# Mutating a minibinder against a bacterial CoA-binding domain-containing protein

The target was a bacterial CoA-binding domain-containing protein.

Target sequence: MLENPGDTVIREILAKSRRIAVVGLSSKPEKDSYRVASYMKEHGYEIIPVNPGISETLGEKAYPELRAIPYPVDIVNVFRRPEEVPQVIEAVLELNFQPVIWLQLGVVHLEAARKARAHGLTVVMDRCLMVEHRRLLGDNSR

Starting binder: DLTPEEKKRIKAIMKRLLRIEFRLEPELRVLRRRIKALRRKIRRGRATRRDRRLLRRLRRRRRRVVAVHGAAFFVFARLRNLVGDDWDDDQ

The predicted pose of the binder on its target:
């Protein structure tokens, strides 16, 4: 069974990261992806929406896929059905940089996570960026 | 597998949780703004005893609101997985 990194590692990820690509970021304010990404943006993170079905959300240009982003990102945050996670991880493995893969609350795929880790990537699973940011950085956040 | 009636009841619970989250999110933004302002006063050496007491009170309130908001968010996500058809994929 794969385990998440400990609190020290997660805190370091959140403190050092600047750019978050959000795969499956919705344009609808009632969706988890929108509210989590909005929170991170309000706290100083750069949000890059990845969703082929929209052109913009949160005032940011949306890209149809990860490879279309013309610069490196620190975190790839995934709001997709668990069965779609392998496709996202394959796309990350094709990049020229090594982001942290952050599978949102409710998103778990053990085999894909194992593959990403075998390629040297950090994978956080079944966690919410917003919840962990509040818990680990709190009042000392940006 | 859930029956249609069970799904309907769970989705009703999810709607109530979402209303809680929407109600609390503006309050969290206000609390953050007020806490940041008081922390700036402290950094500049201009905070009174009243300011420090208010900061403690606001931080206690924030902890309570964060806890309720986080619980609602967590339960919503678990119920979404259980129902299986309310994912963020809106292509």

All structures and outcomes described here were predicted computationally, and none was verified by experiment.

## Candidate 1

The mutation was E to I at position 21 in helix 1, where the glutamate formed a salt bridge with target R35 near target D32. The result was a far looser predicted binder than the incumbent, the starting design. It could not be placed reliably, suggesting that the salt bridge outweighed any repulsion from D32.

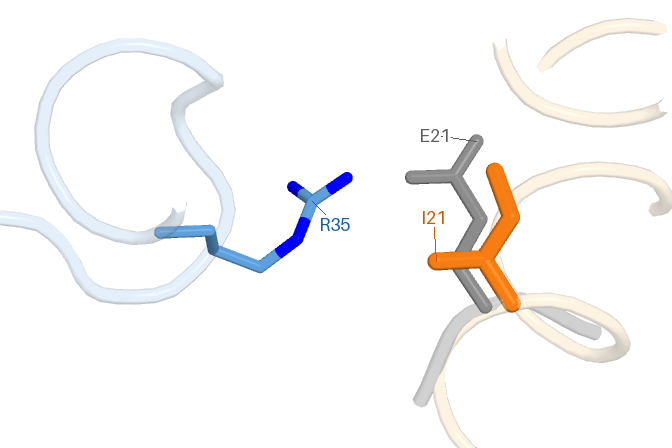
E to I at position 21, overlaid on the earlier pose beside target R35, with the old side chain gray, the new one orange and target residues blue. Throughout, dashed lines are the polar contacts of just the one model drawn; only those that persist from model to model count as bonds in the text.

## Candidate 2

Helix 2 received R to E at position 62 and N to Q at position 81. The arginine had paired with target D139, and the asparagine had hydrogen-bonded to the backbone of target G106. Relative to the incumbent, predicted binding was much worse. Binder Q81 kept that bond, but E62 lay near the like-charged D139 and the pose shifted. Repulsion was a plausible cause, although neither mutation was tested alone.

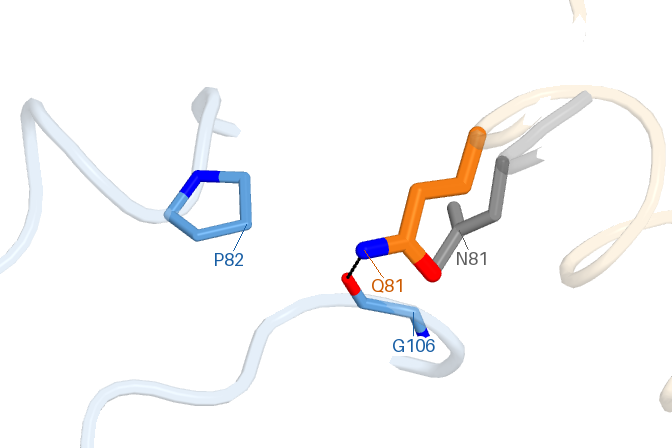
N to Q at position 81, with target P82 and G106.

## Candidate 3

R to Y at position 80 replaced a helix 2 arginine that paired with target D32 and hydrogen-bonded to the backbone of target L105. For this binder, modelled association was strongly disfavored against the incumbent. No dependable pose emerged, perhaps because neutral tyrosine could not complement the aspartate's charge.

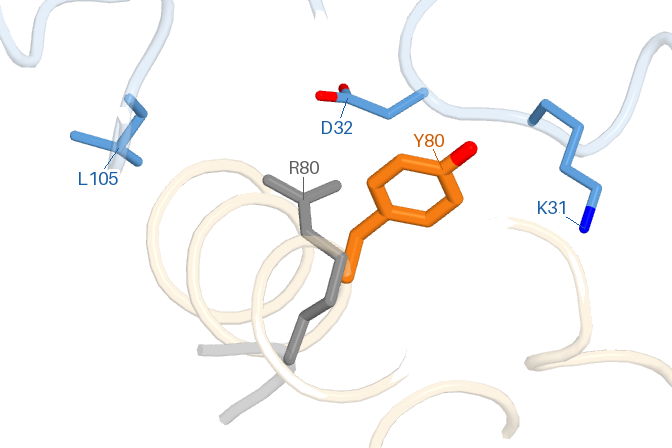
R to Y at position 80, with target K31, D32 and L105.

## Candidate 4

R to E at position 32 in helix 1 accompanied R to Q at position 78 in helix 2. The first arginine had hydrogen-bonded to target H43 and the R142 backbone, while the second paired with target D126. Predicted binding resembled that of the incumbent, which was retained. Binder Q78 only grazed the target, but E32 paired with target R134, as did binder E25 after leaving target R35. These new salt bridges may have offset the losses.

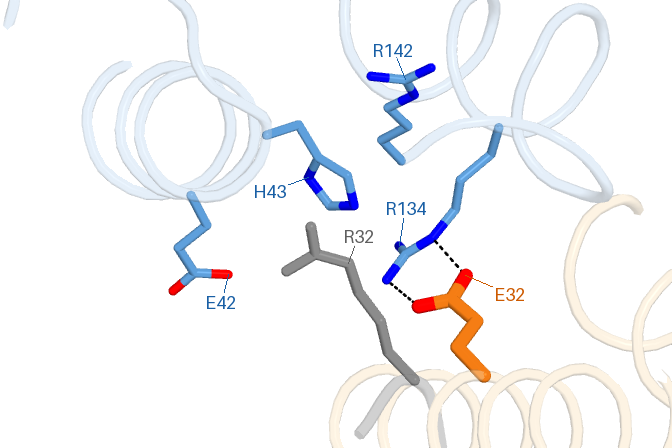
R to E at position 32, with target E42, H43, R134 and R142.

## Candidate 5

Next came F to N at position 76 in helix 2 and Q to G at position 91 in the terminal loop, replacing residues that rested against target D32 and P52, respectively. The result was computed to bind about as tightly as the incumbent and was not adopted. Neither replacement held a steady contact, so the original packing probably contributed little.

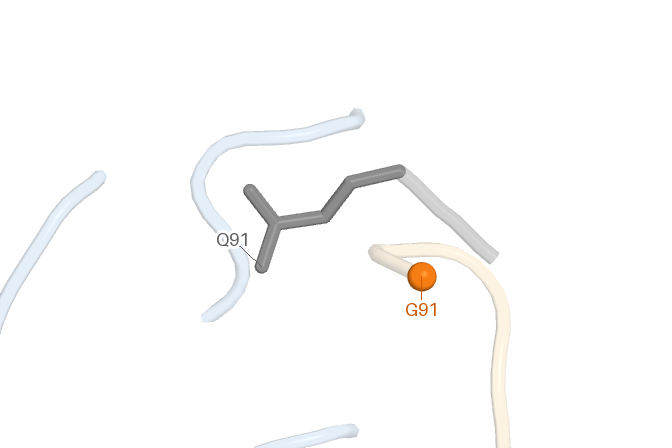
Q to G at position 91, with the old binder overlaid on the new pose and no target residue close enough to draw.

## Candidate 6

D to A at position 89 removed a loop carboxylate lying near the like-charged target E84. Relative to the incumbent, this candidate was expected to bind worse. The alanine only brushed target G24, N51 and R80. Relieving repulsion should have helped, so these contacts did not explain the result.

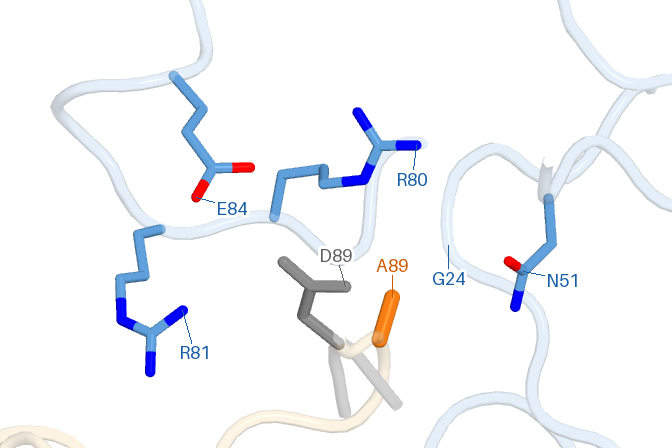
D to A at position 89, with target G24, N51, R80, R81 and E84.

## Candidate 7

H to I at position 69 replaced a helix 2 histidine that lay against target M130 and hydrogen-bonded to target R134. With isoleucine, predicted association was less favorable than the incumbent's. The new side chain scarcely reached either partner. It could not hydrogen-bond, and its branched shape probably fitted less well than the flat ring.

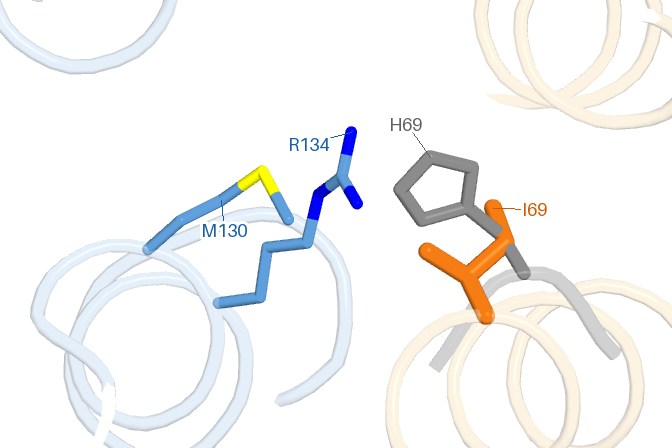
H to I at position 69, with target M130 and R134.

## Candidate 8

F to L at position 22 exchanged a helix 1 ring that leaned on target E30 and R35. Predicted binding surpassed the incumbent's, and the mutation was carried forward. Leucine retained only the R35 contact, while binder R62 lost its salt bridge to target D139. The smaller side chain may have sat more comfortably, but the contacts offered no clear explanation.

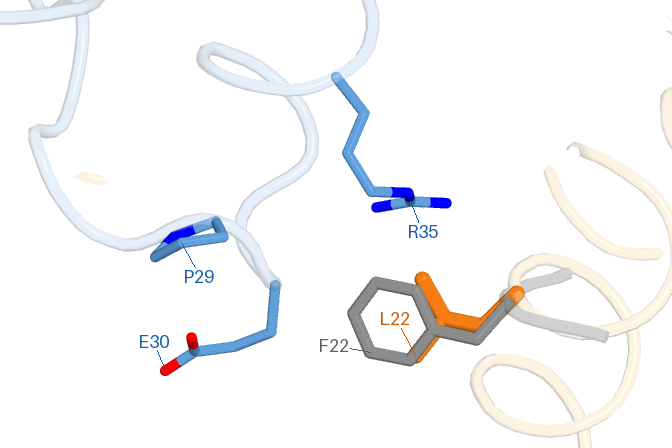
F to L at position 22, with target P29, E30 and R35.

## Candidate 9

L to R at position 18 in helix 1 came with F to D at position 73 in helix 2. The leucine had skimmed target E30 and R35, whereas the phenylalanine nestled among target D32, V36, L105, C128 and M130. This gave a far looser predicted binder than the incumbent, with no reliable placement. Putting a carboxylate into a largely hydrophobic patch beside D32 was probably costly, though binder R18 may have contributed.

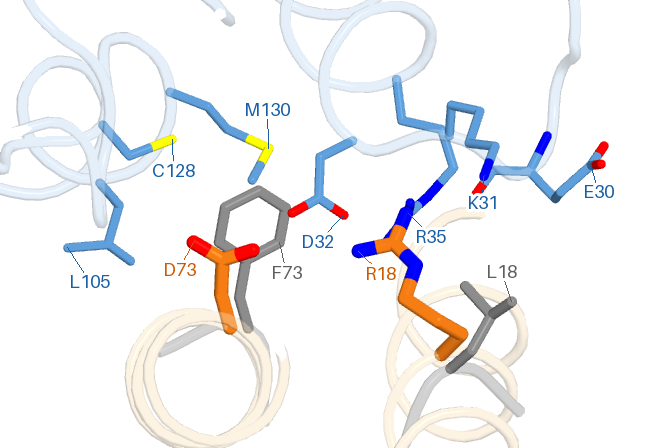
F to D at position 73 and L to R at position 18, overlaid on the earlier pose near target E30, D32, R35, L105, C128 and M130.

## Candidate 10

E to Q at position 25 neutralized a helix 1 salt-bridge partner of target R35, and G to E at position 84 changed a loop residue that grazed target R81. Relative to the incumbent, modelled binding was much worse. Binder Q25 only brushed target Y39 and R134, binder E84 found no steady partner, and binder D88 lost its bonds to the target backbone. I suspected the missing charge at position 25, but the mutations were not separated.

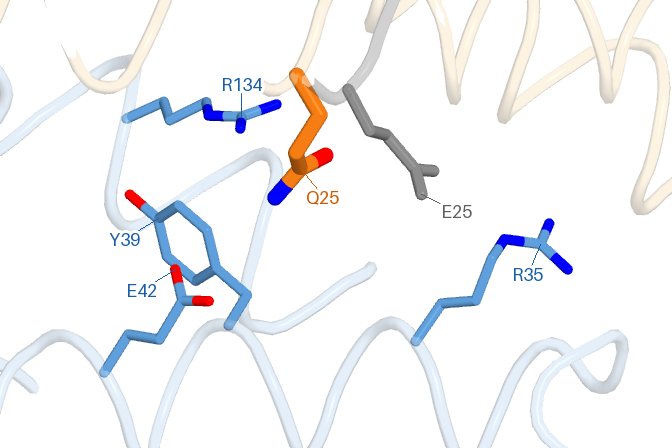
E to Q at position 25, with target R35, Y39, E42 and R134.

## Candidate 11

L to M at position 22 was combined with F to M at position 73. The leucine had touched target R35, and the phenylalanine had covered the patch around target L105, C128 and M130. For this binder, predicted association was favored over the incumbent, and both mutations were kept. Binder M22 still met R35, while M73 lay against C128 and M130. Binder L28 gained packing against target R134, whose backbone accepted a hydrogen bond from binder R62. Flexible methionines may have let the helices settle better, although neither could be credited alone.

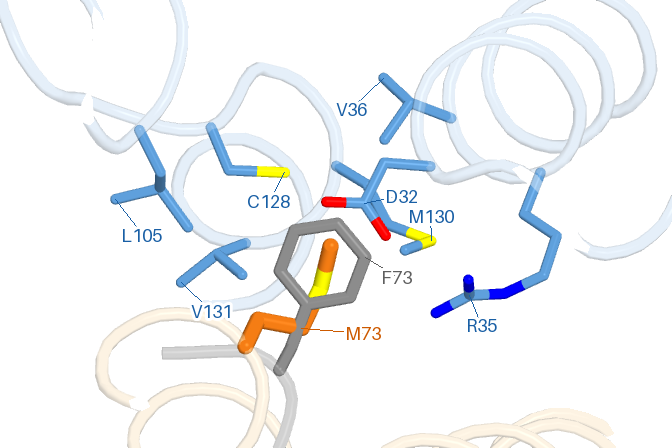
F to M at position 73, with target D32, V36, L105, C128 and M130.

## Candidate 12

E to L at position 21 replaced the glutamate still paired with target R35 near target D32. Predicted binding trailed the incumbent's by a wide margin, and no trustworthy pose emerged. Like isoleucine, leucine apparently could not substitute for the charge pair.

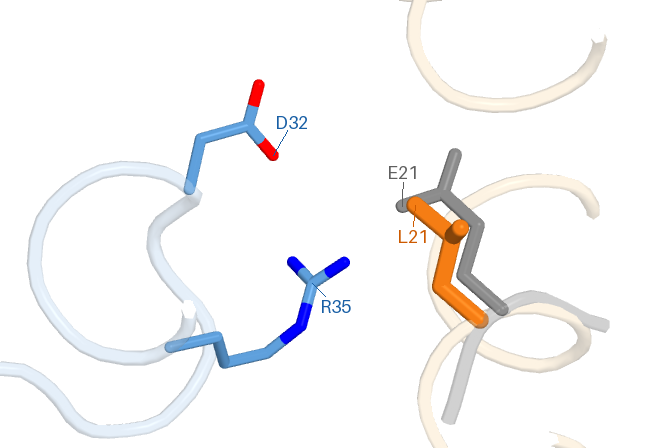
E to L at position 21, overlaid on the earlier pose with target D32 and R35.

## Candidate 13

Helix 1 received E to G at position 25 and L to V at position 28, where the original residues engaged target R35 and R134, respectively. The resulting binder was computed to be much looser than the incumbent. Valine kept its contact, but the salt bridge from position 25 disappeared, along with binder M22's packing against R35. Lost charge again seemed a likely cause, perhaps compounded by both replacements being poorer helix formers.

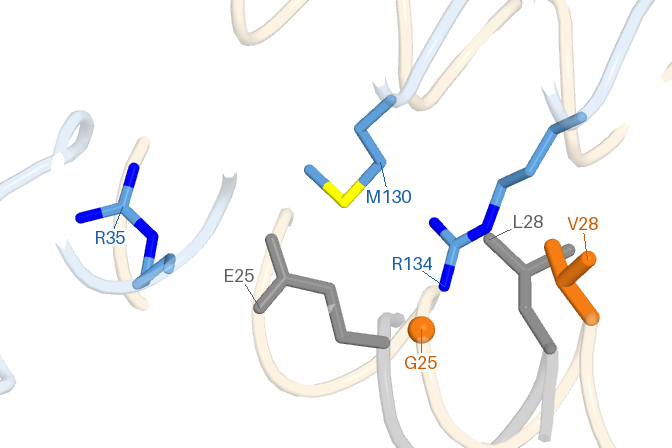
E to G at position 25 and L to V at position 28, with target R35, M130 and R134.

## Candidate 14

D to N at position 88 altered a loop aspartate that touched target K31 and hydrogen-bonded to the target's S33 side chain and D32 and S33 backbone. Relative to the incumbent, predicted binding was worse. Asparagine bonded to D32 and touched S33 but lost the original hydrogen bonds, probably because its amide replaced an acceptor oxygen with a donor.

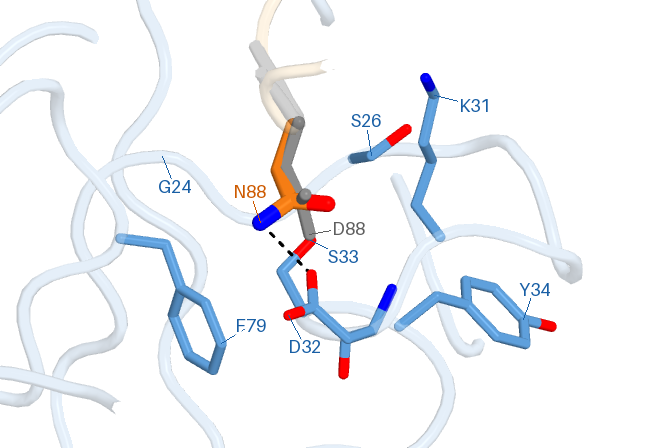
D to N at position 88, with target K31, D32, S33 and their neighbors.

## Candidate 15

R to M at position 80 removed the binder's guanidinium group from target D32 and the L105 backbone. With methionine, modelled association was strongly disfavored against the incumbent. The side chain made no lasting contact and the pose shifted. Together with the tyrosine result, this suggested that bulk could not replace arginine's charge and hydrogen bonding.

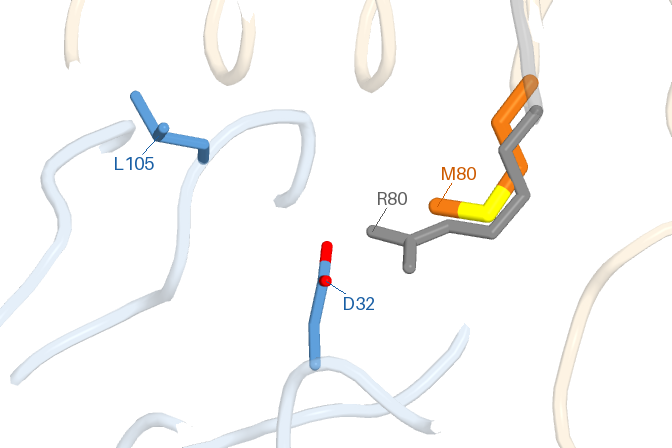
R to M at position 80, with target D32 and L105.

## Candidate 16

E to I at position 21 returned alongside R to W at position 62. The glutamate had paired with target R35, while the arginine contacted target G138 and the R134 backbone. Predicted binding fell far behind the incumbent's. The binder adopted a different pose, with I21 against target M130 and W62 lacking a steady partner. Given the earlier single mutations at position 21, losing that glutamate may have been enough.

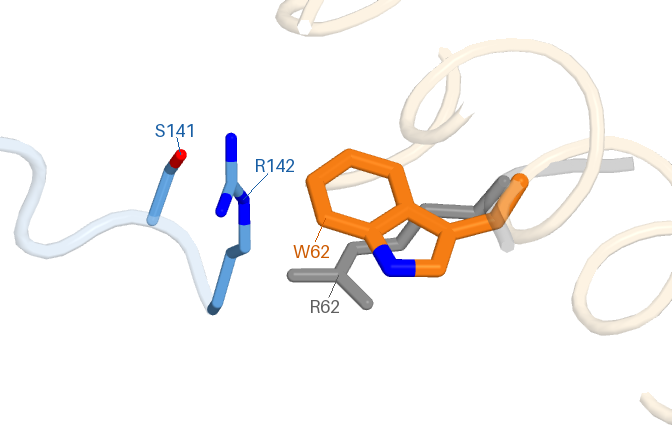
R to W at position 62, with the old binder overlaid on the new pose near target S141 and R142.

## The resulting design

Candidate 11 was the best overall, with far better predicted binding than the start. It carried F to M at position 22, reached through leucine, and F to M at position 73.

Final binder: DLTPEEKKRIKAIMKRLLRIEMRLEPELRVLRRRIKALRRKIRRGRATRRDRRLLRRLRRRRRRVVAVHGAAMFVFARLRNLVGDDWDDDQ

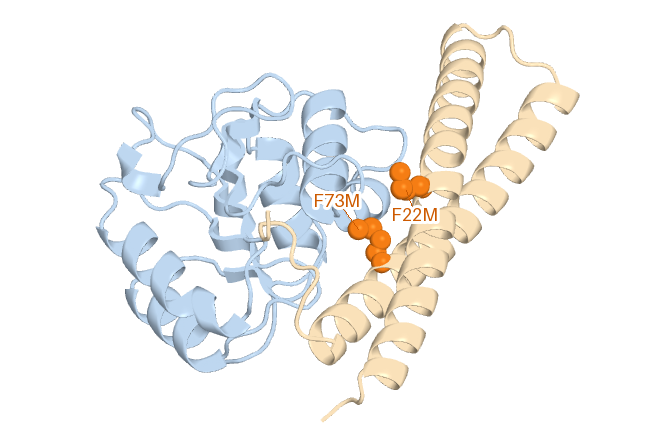
The final complex, with the target pale blue, the binder pale orange and side chains differing from the start as orange spheres.

## What this target wants

The predictions favored complementary charges around target D32 and R35. The clearest cases were binder E21 facing R35 and binder R80 facing D32 and the target L105 backbone. Glutamate also appeared preferable at binder position 25, although that evidence came from paired mutations.

Elsewhere on the binder, they favored histidine at 69 against target M130, aspartate at 88 for hydrogen bonds to target D32 and S33, and aspartate at 89, which paired with target R80 in the final model. Leucine was preferred to phenylalanine at 22, and methionines at 22 and 73 together did better still. Positions 32, 78, 76 and 91 tolerated the paired changes tried.

The predictions argued against neutralizing the key charged residues, whether with hydrophobic side chains or similarly sized amides. More tentatively, they disfavored acids at binder position 62, beside target D139, and at 73, against the hydrophobic patch around target C128 and M130.